# Side-chain substitutions in a minibinder for VraR

The target is the response regulator protein VraR from Streptomyces, and the sequence used here may cover just one domain of it.

Target sequence: MTNWGGTTGTTCPYRRTGHSPEPGIRRLEALTDREREVLLLLGTGVGNRELSRELGIAERTVKAHISNIVAKLGQQTRTQVAIVSALAHNALCDEPSCSRHLTPVSIREQKPIA

The site is built from helices and loops. It includes the target's largely helical stretch from T77 to N90, which mixes polar and hydrophobic side chains, along with residues around H19 and G45 and a loop running from R100 to T103.

The binder is a 94-residue minibinder containing both strands and helices.

Starting sequence: DPDIDADGNYVAPVATIDENDRVTFANIRFDKDETSPEEILRDFESILPVQFENLIKIIRAFRRGKVSREEVRIARQALRRSIRIFRRFLRSLQ

The two are predicted to dock like this:
């Protein structure tokens, strides 16, 4: 009979409960260029229709990419990979001046220092 | 309504910080038509602890002079909004 939490005896049970994005951050290199684009957009809060429009692909293809990203990053949900997107923004975005991914609530007060 | 997008879906802001003390803000959308209430509860269970941990890291980075006061303010607001959205969602289940 399998115990809750799997096989480990090396991790303190009180150290961290629930989801961790760290496995996802370490697996970003497994993503295709297209999957990276999808992952970046997931962190902006857009839905599949907007993803479909932005990427020029069918919504079912968007869903397939998200499923592949979830599996490749060792996550369980779209929400979890969106968190990975936010945590790993610098590894995903090549734009040097884009050091911050600000929410639409006008969080643009920090100026980059060149 | 500040917590809901044009399609009626909750959108929760998240603040994150990387190992170089760079703050990033993201939005996580809960699609009410594609996500069951149980899945939404599970997602909040995963997102809120991460947000709290990130806010603590951001406050510590501010004390080291690496993050601005404005970034701390916005990160605190993001957590407050995420908690408010979660409470609204819980109320909708009653």
């Amino acid at each position: 009979m399998t115990n809750w939490g799997g096989t480990t005896g090396t991790t303190c049970p009180y150290r961290r409960t629930g989801h961790s994005p760290e496995p996802g951050i370490r697996r970003l290199e497994a993503l295709t260029d297209r999957e990276r684009e999808v992952l970046l957009l997931l962190g902006t809060g857009v839905g599949n229709r907007e993803l479909s429009r932005e990427l020029g692909i069918a919504e079912r293809t968007v869903k397939a990419h998200i499923s592949n990203i979830v599996a490749k990053l060792g996550q369980q949900t779209r929400t979890q990979v969106a968190i990975v997107s936010a945590l790993a923004h610098n590894a995903l975005c090549d734009e040097p001046s884009c050091s911050r991914h600000l929410t639409p609530v006008s969080i643009r007060e920090q100026k980059p220092i060149a | 309504d500040p917590d809901i997008d044009a399609d009626g879906n909750y959108v929760a802001p998240v603040a994150t910080i990387d190992e170089n003390d760079r703050v990033t803000f993201a939005n996580i959308r809960f699609d009410k038509d594609e996500t069951s209430p149980e899945e939404i509860l599970r997602d909040f269970e995963s997102i809120l602890p991460v947000q709290f941990e990130n806010l603590i890291k951001i406050i510590r980075a501010f004390r080291r002079g690496k993050v601005s006061r404005e970034e701390v303010r916005i990160a605190r607001q993001a957590l407050r909004r995420s908690i408010r959205i979660f409470r609204r969602f819980l109320r909708s289940l009653q």

Each variant makes one substitution in the best design so far, called the reference, and is compared with it. All structures and outcomes here are computed, and it would take experiments to confirm them.

## I28L

What happens when I28, in the binder's second strand, becomes leucine? The variant ranks lower than the starting design, which remains the reference.

Leucine matches isoleucine in size but branches farther from the backbone, and it generally suits strands less well. That could matter here, but neither design can be placed on the target with confidence, so contacts offer no explanation.

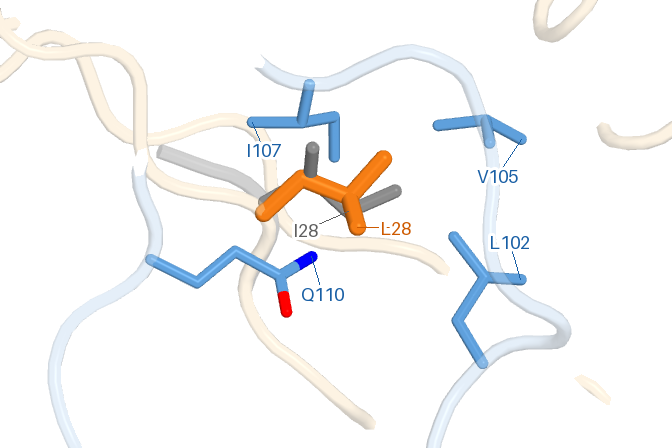
I28L near target L102, V105, I107 and Q110, with the old binder laid onto the new pose, the old side chain gray, the new one orange and target residues blue. Each close-up shows one of several predicted models, with close polar atoms joined by dashes; the discussion ignores those that don't recur across predictions.

## E39Q

How does the binder fare with glutamine in place of E39, in its first helix? This substitution is predicted to be advantageous, and the variant becomes the reference.

Where the starting design has no reliable placement, this one settles with Q39 against target T77. Glutamine keeps the length of glutamate, drops the negative charge and can donate hydrogen bonds. A neutral amide may be easier to shield from water at this spot.

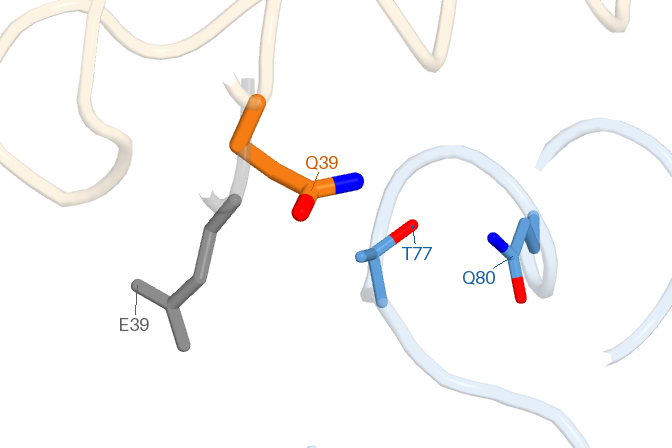
E39Q with target T77 and Q80.

## E70Q

What does the same exchange do at E70, in the binder's second helix? E70Q ranks about level with the reference and is not kept.

The modelled pose moves, but neither side chain makes a lasting contact with the target. The value of removing a negative charge evidently depends on where it sits.

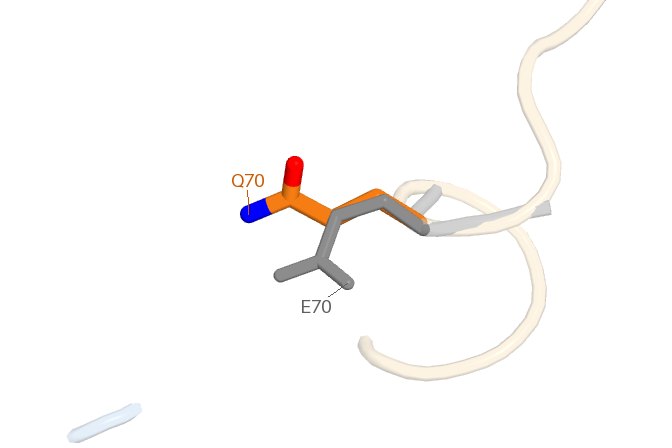
E70Q with the old binder laid onto the new pose and no target residue close enough to draw.

## I4V

Does it matter if the binder's loop residue I4 shrinks to valine? The change is predicted to be tolerated, with no real gain, so the reference stands.

Valine is one carbon smaller and still branched and hydrophobic. Neither residue engages the target consistently, so there is probably little at the interface to lose.

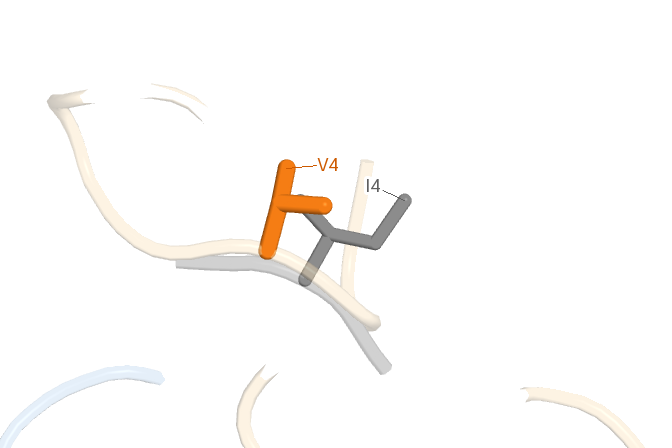
I4V, with no target residue close enough to draw.

## I74V

And if I74, in the binder's second helix, is trimmed to valine? The ranking is essentially unchanged, and isoleucine stays.

In this reference I74 has no stable partner on the target, whereas V74 rests against target P104. Valine and proline make a reasonable nonpolar pair, but an added contact does not necessarily improve a design.

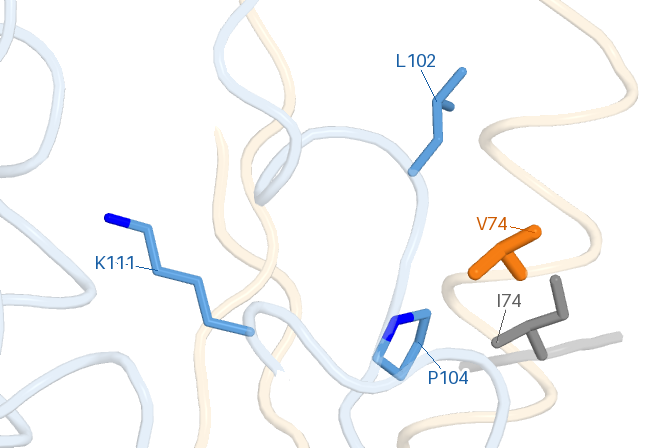
I74V with target L102, P104 and K111.

## S46A

What follows when S46, in the binder's first helix, becomes alanine? The variant ranks neither clearly higher nor lower, and it is set aside.

Serine only brushes target H19 and I83. In a shifted pose, alanine is just as loosely associated with target T17 and H19. The serine hydroxyl appears to contribute little, and alanine's usual preference for helices brings no visible benefit.

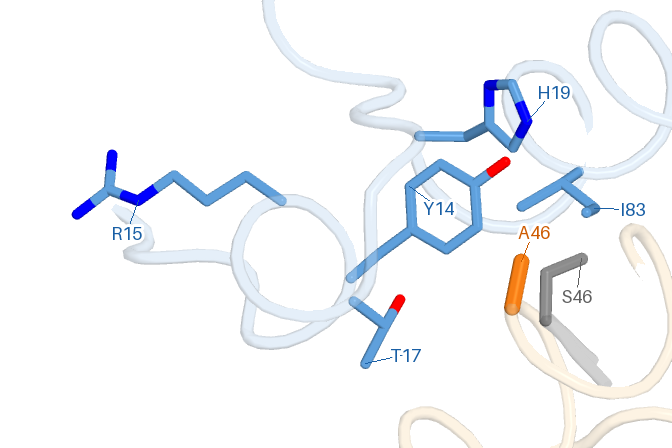
S46A with target Y14, R15, T17, H19 and I83.

## P49R

How does the same helix respond to arginine in place of P49? The variant ranks far higher and takes over as the reference, carrying E39Q with it.

Direct contacts hardly account for so large an effect: proline grazes target R15, and arginine grazes target H19. Next door, however, binder V50 now lies against target I83. Proline lacks the backbone hydrogen that a helix normally uses for bonding, so replacing it may let the helix present its hydrophobic face better.

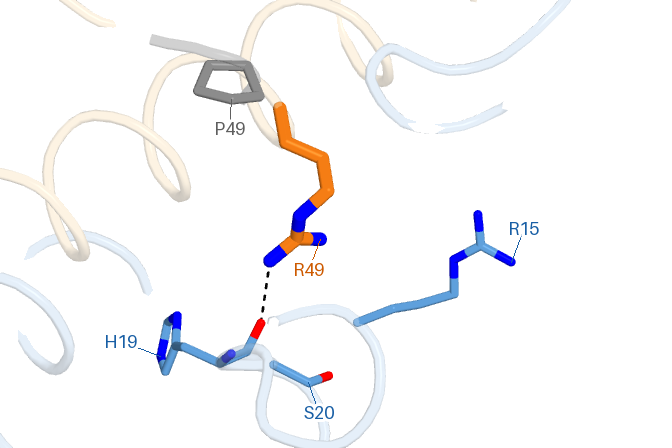
P49R with target R15, H19 and S20.

## D18F

What if D18, in the binder's first strand, becomes phenylalanine? This is predicted to be severely damaging, and aspartate is retained.

D18 forms a hydrogen bond with target N90. Phenylalanine puts a bulky nonpolar ring in place of that acceptor, and the variant no longer has a dependable position on the target. The lost bond, the extra bulk or both could be responsible.

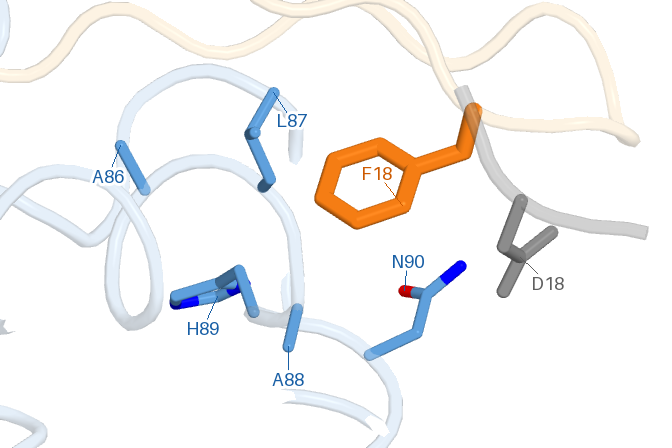
D18F with target A86, L87, A88, H89 and N90.

## I47L

Does exchanging I47 for leucine in the binder's first helix make a difference? It is predicted to be advantageous, and I47L joins the reference.

Both side chains sit against target I83, so the contact partner does not explain the gain. Leucine's different branching may fit that hydrophobic surface more comfortably, and it is also generally the better helix former.

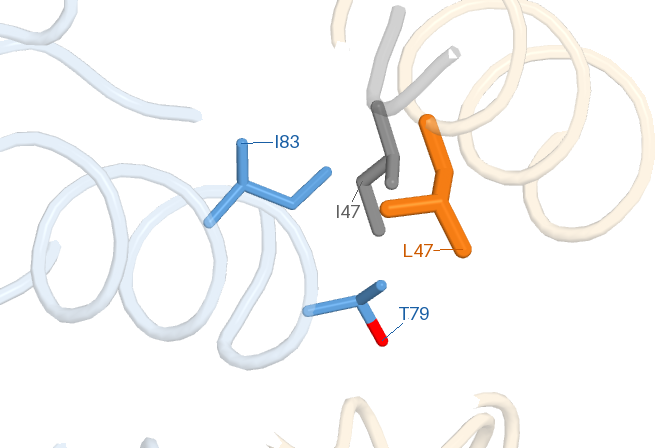
I47L with target T79 and I83.

## D43T

One helical turn away, what comes of replacing binder D43 with threonine? The variant ranks lower and is dropped.

Aspartate hydrogen-bonds to target T77 and Q80 while leaning on T79. Threonine preserves the Q80 bond and the T79 contact but loses the bond to T77. The pose also changes, breaking the salt bridge from binder D7 to target R49 and separating binder V50 from target I83. The carboxylate may help set the orientation of the whole binder.

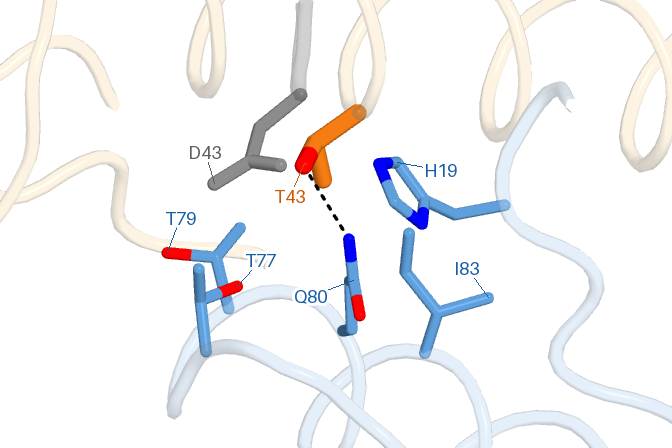
D43T with target H19, T77, T79, Q80 and I83.

## Q77I

What is the effect of isoleucine at Q77, in the binder's second helix? It is predicted to be tolerated, ranking about the same, and glutamine stays.

Glutamine has no persistent target contact. With isoleucine the binder repositions, and the new side chain just reaches target I113. So glancing an encounter probably buries too little hydrophobic surface to help.

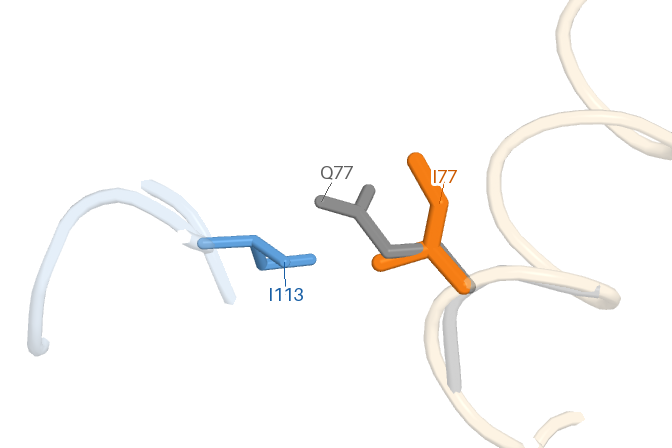
Q77I with target I113, the old binder laid onto the new pose.

## D43G

How does the design fare when binder D43 becomes glycine? It ranks far lower, so the reference keeps its aspartate.

With no side chain, the hydrogen bonds to target T77 and Q80 disappear, leaving only faint contact with T79 and I83. In the altered pose, binder L47 and V50 both leave target I83, and a new contact between binder I74 and target I107 does not compensate. Threonine retains some of aspartate's bonding and suffers less, which supports an anchoring role. Glycine may also loosen the helix.

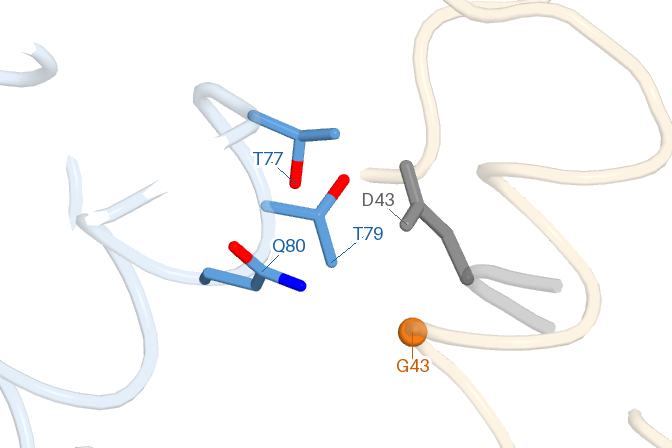
D43G with target T77, T79 and Q80.

## T16Y

What does tyrosine do in place of T16, in the binder's first strand? The substitution is predicted to be strongly damaging and is not carried forward.

Threonine hydrogen-bonds to the backbone of target A86 and nestles against A86 and L87. Tyrosine keeps these interactions and also reaches target H89, so the contacts alone do not explain the drop. The pose does move, suggesting that the large ring fits only by displacing the binder.

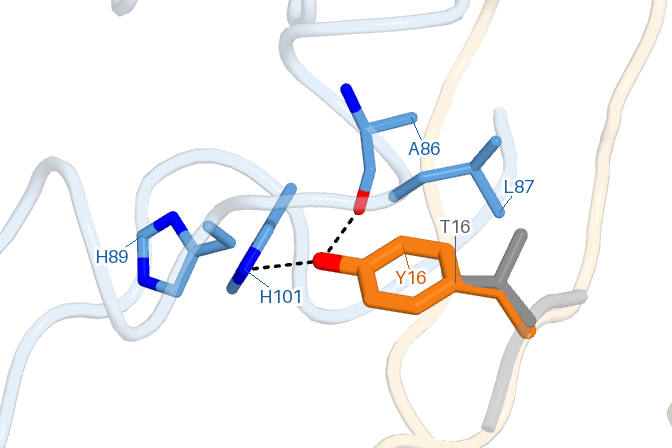
T16Y with target A86, L87, H89 and H101, the old binder laid onto the new pose.

## V14M

On the same strand, what happens when V14 becomes methionine? The ranking barely moves, and valine remains.

Valine only skims target A86, while the longer, flexible methionine lies against both A86 and L87 in an adjusted pose. Any benefit from the extra packing may be offset by the cost of ordering that side chain.

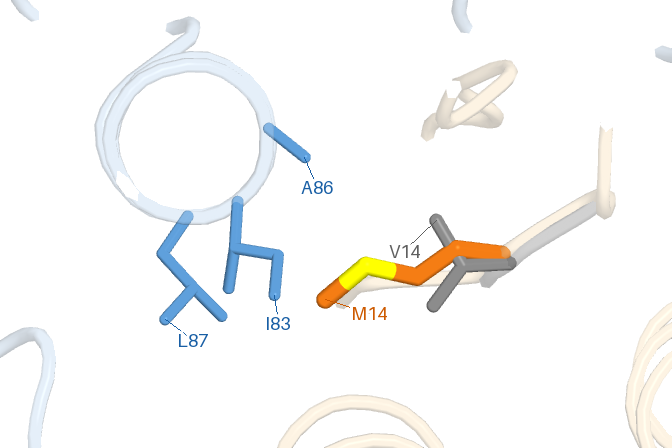
V14M with target I83, A86 and L87, the old binder laid onto the new pose.

## F25M

How does methionine compare with F25, in the binder's second strand? F25M ranks higher and becomes part of the reference.

Phenylalanine makes only marginal contact with target L102, T103 and S106. With methionine the pose shifts: the side chain meets target L102, and its backbone hydrogen-bonds to that of target R100. Binder V23 gains a backbone-to-backbone bond with L102, and both V23 and binder E71 now press against that leucine. A slimmer, more flexible side chain may let the target loop draw alongside the strand.

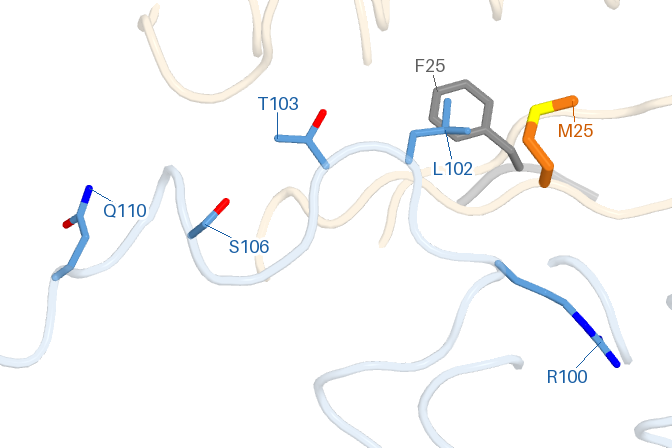
F25M with target R100, L102, T103, S106 and Q110.

## R29V

Farther along that strand, what if R29 becomes valine? The change is predicted to be damaging, and arginine stays.

Arginine lies across target G45 and G47, close to the like charge of target R78. Valine removes that potential repulsion and keeps both the G45 contact and a backbone hydrogen bond to target T79, but it no longer reaches G47. Covering this glycine-rich loop may be worth more than relieving the charge.

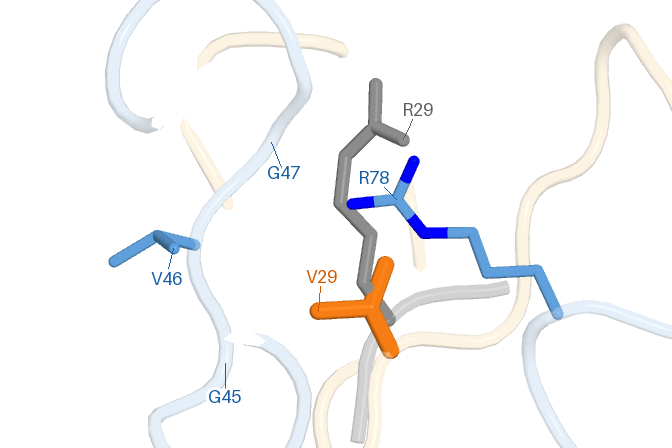
R29V with target G45, V46, G47 and R78.

## The final design and what the target wants

The best design overall combines E39Q, P49R, I47L and F25M. It ranks far higher than the start and has a confidently predicted interface.

Final sequence: DPDIDADGNYVAPVATIDENDRVTMANIRFDKDETSPEQILRDFESLLRVQFENLIKIIRAFRRGKVSREEVRIARQALRRSIRIFRRFLRSLQ

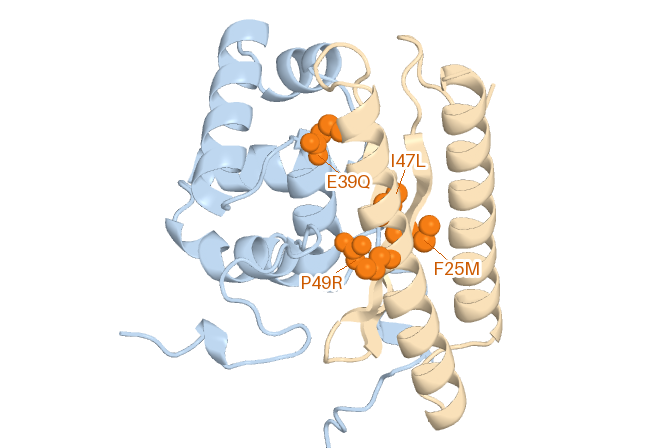
The whole final complex, with the target pale blue, the binder pale orange and side chains that differ from the start as orange spheres.

The predictions favor a first helix with a polar anchor beside a hydrophobic face. Binder D43 hydrogen-bonds to target T77 and Q80, with neutral Q39 nearby. Binder L47 and V50 cover target I83, and V50 also reaches P21 and L87. At binder position 49, arginine is much preferred to proline, and in the final model it bonds to the backbone of target H19.

On the binder's strands, the predictions favor compact polar residues at 16 and 18, facing target A86 and N90. Flexible methionine suits position 25, where the strand pairs with the backbone of target R100 and L102, and long arginine suits position 29. Binder I28 adds hydrophobic contact with target A82 and I83. Salt bridges link binder D7 to target R49 and binder E34 to target R78, though no variant tests them directly.

The changes most worth avoiding, by these predictions, are glycine at binder position 43, aromatic bulk at 16 or 18, and proline at 49. Threonine at 43 and valine at 29 carry smaller penalties, and leucine at 28 ranks lower in the starting design. The substitutions tried at 4, 14, 46, 70, 74 and 77 make little difference, even when they add a contact.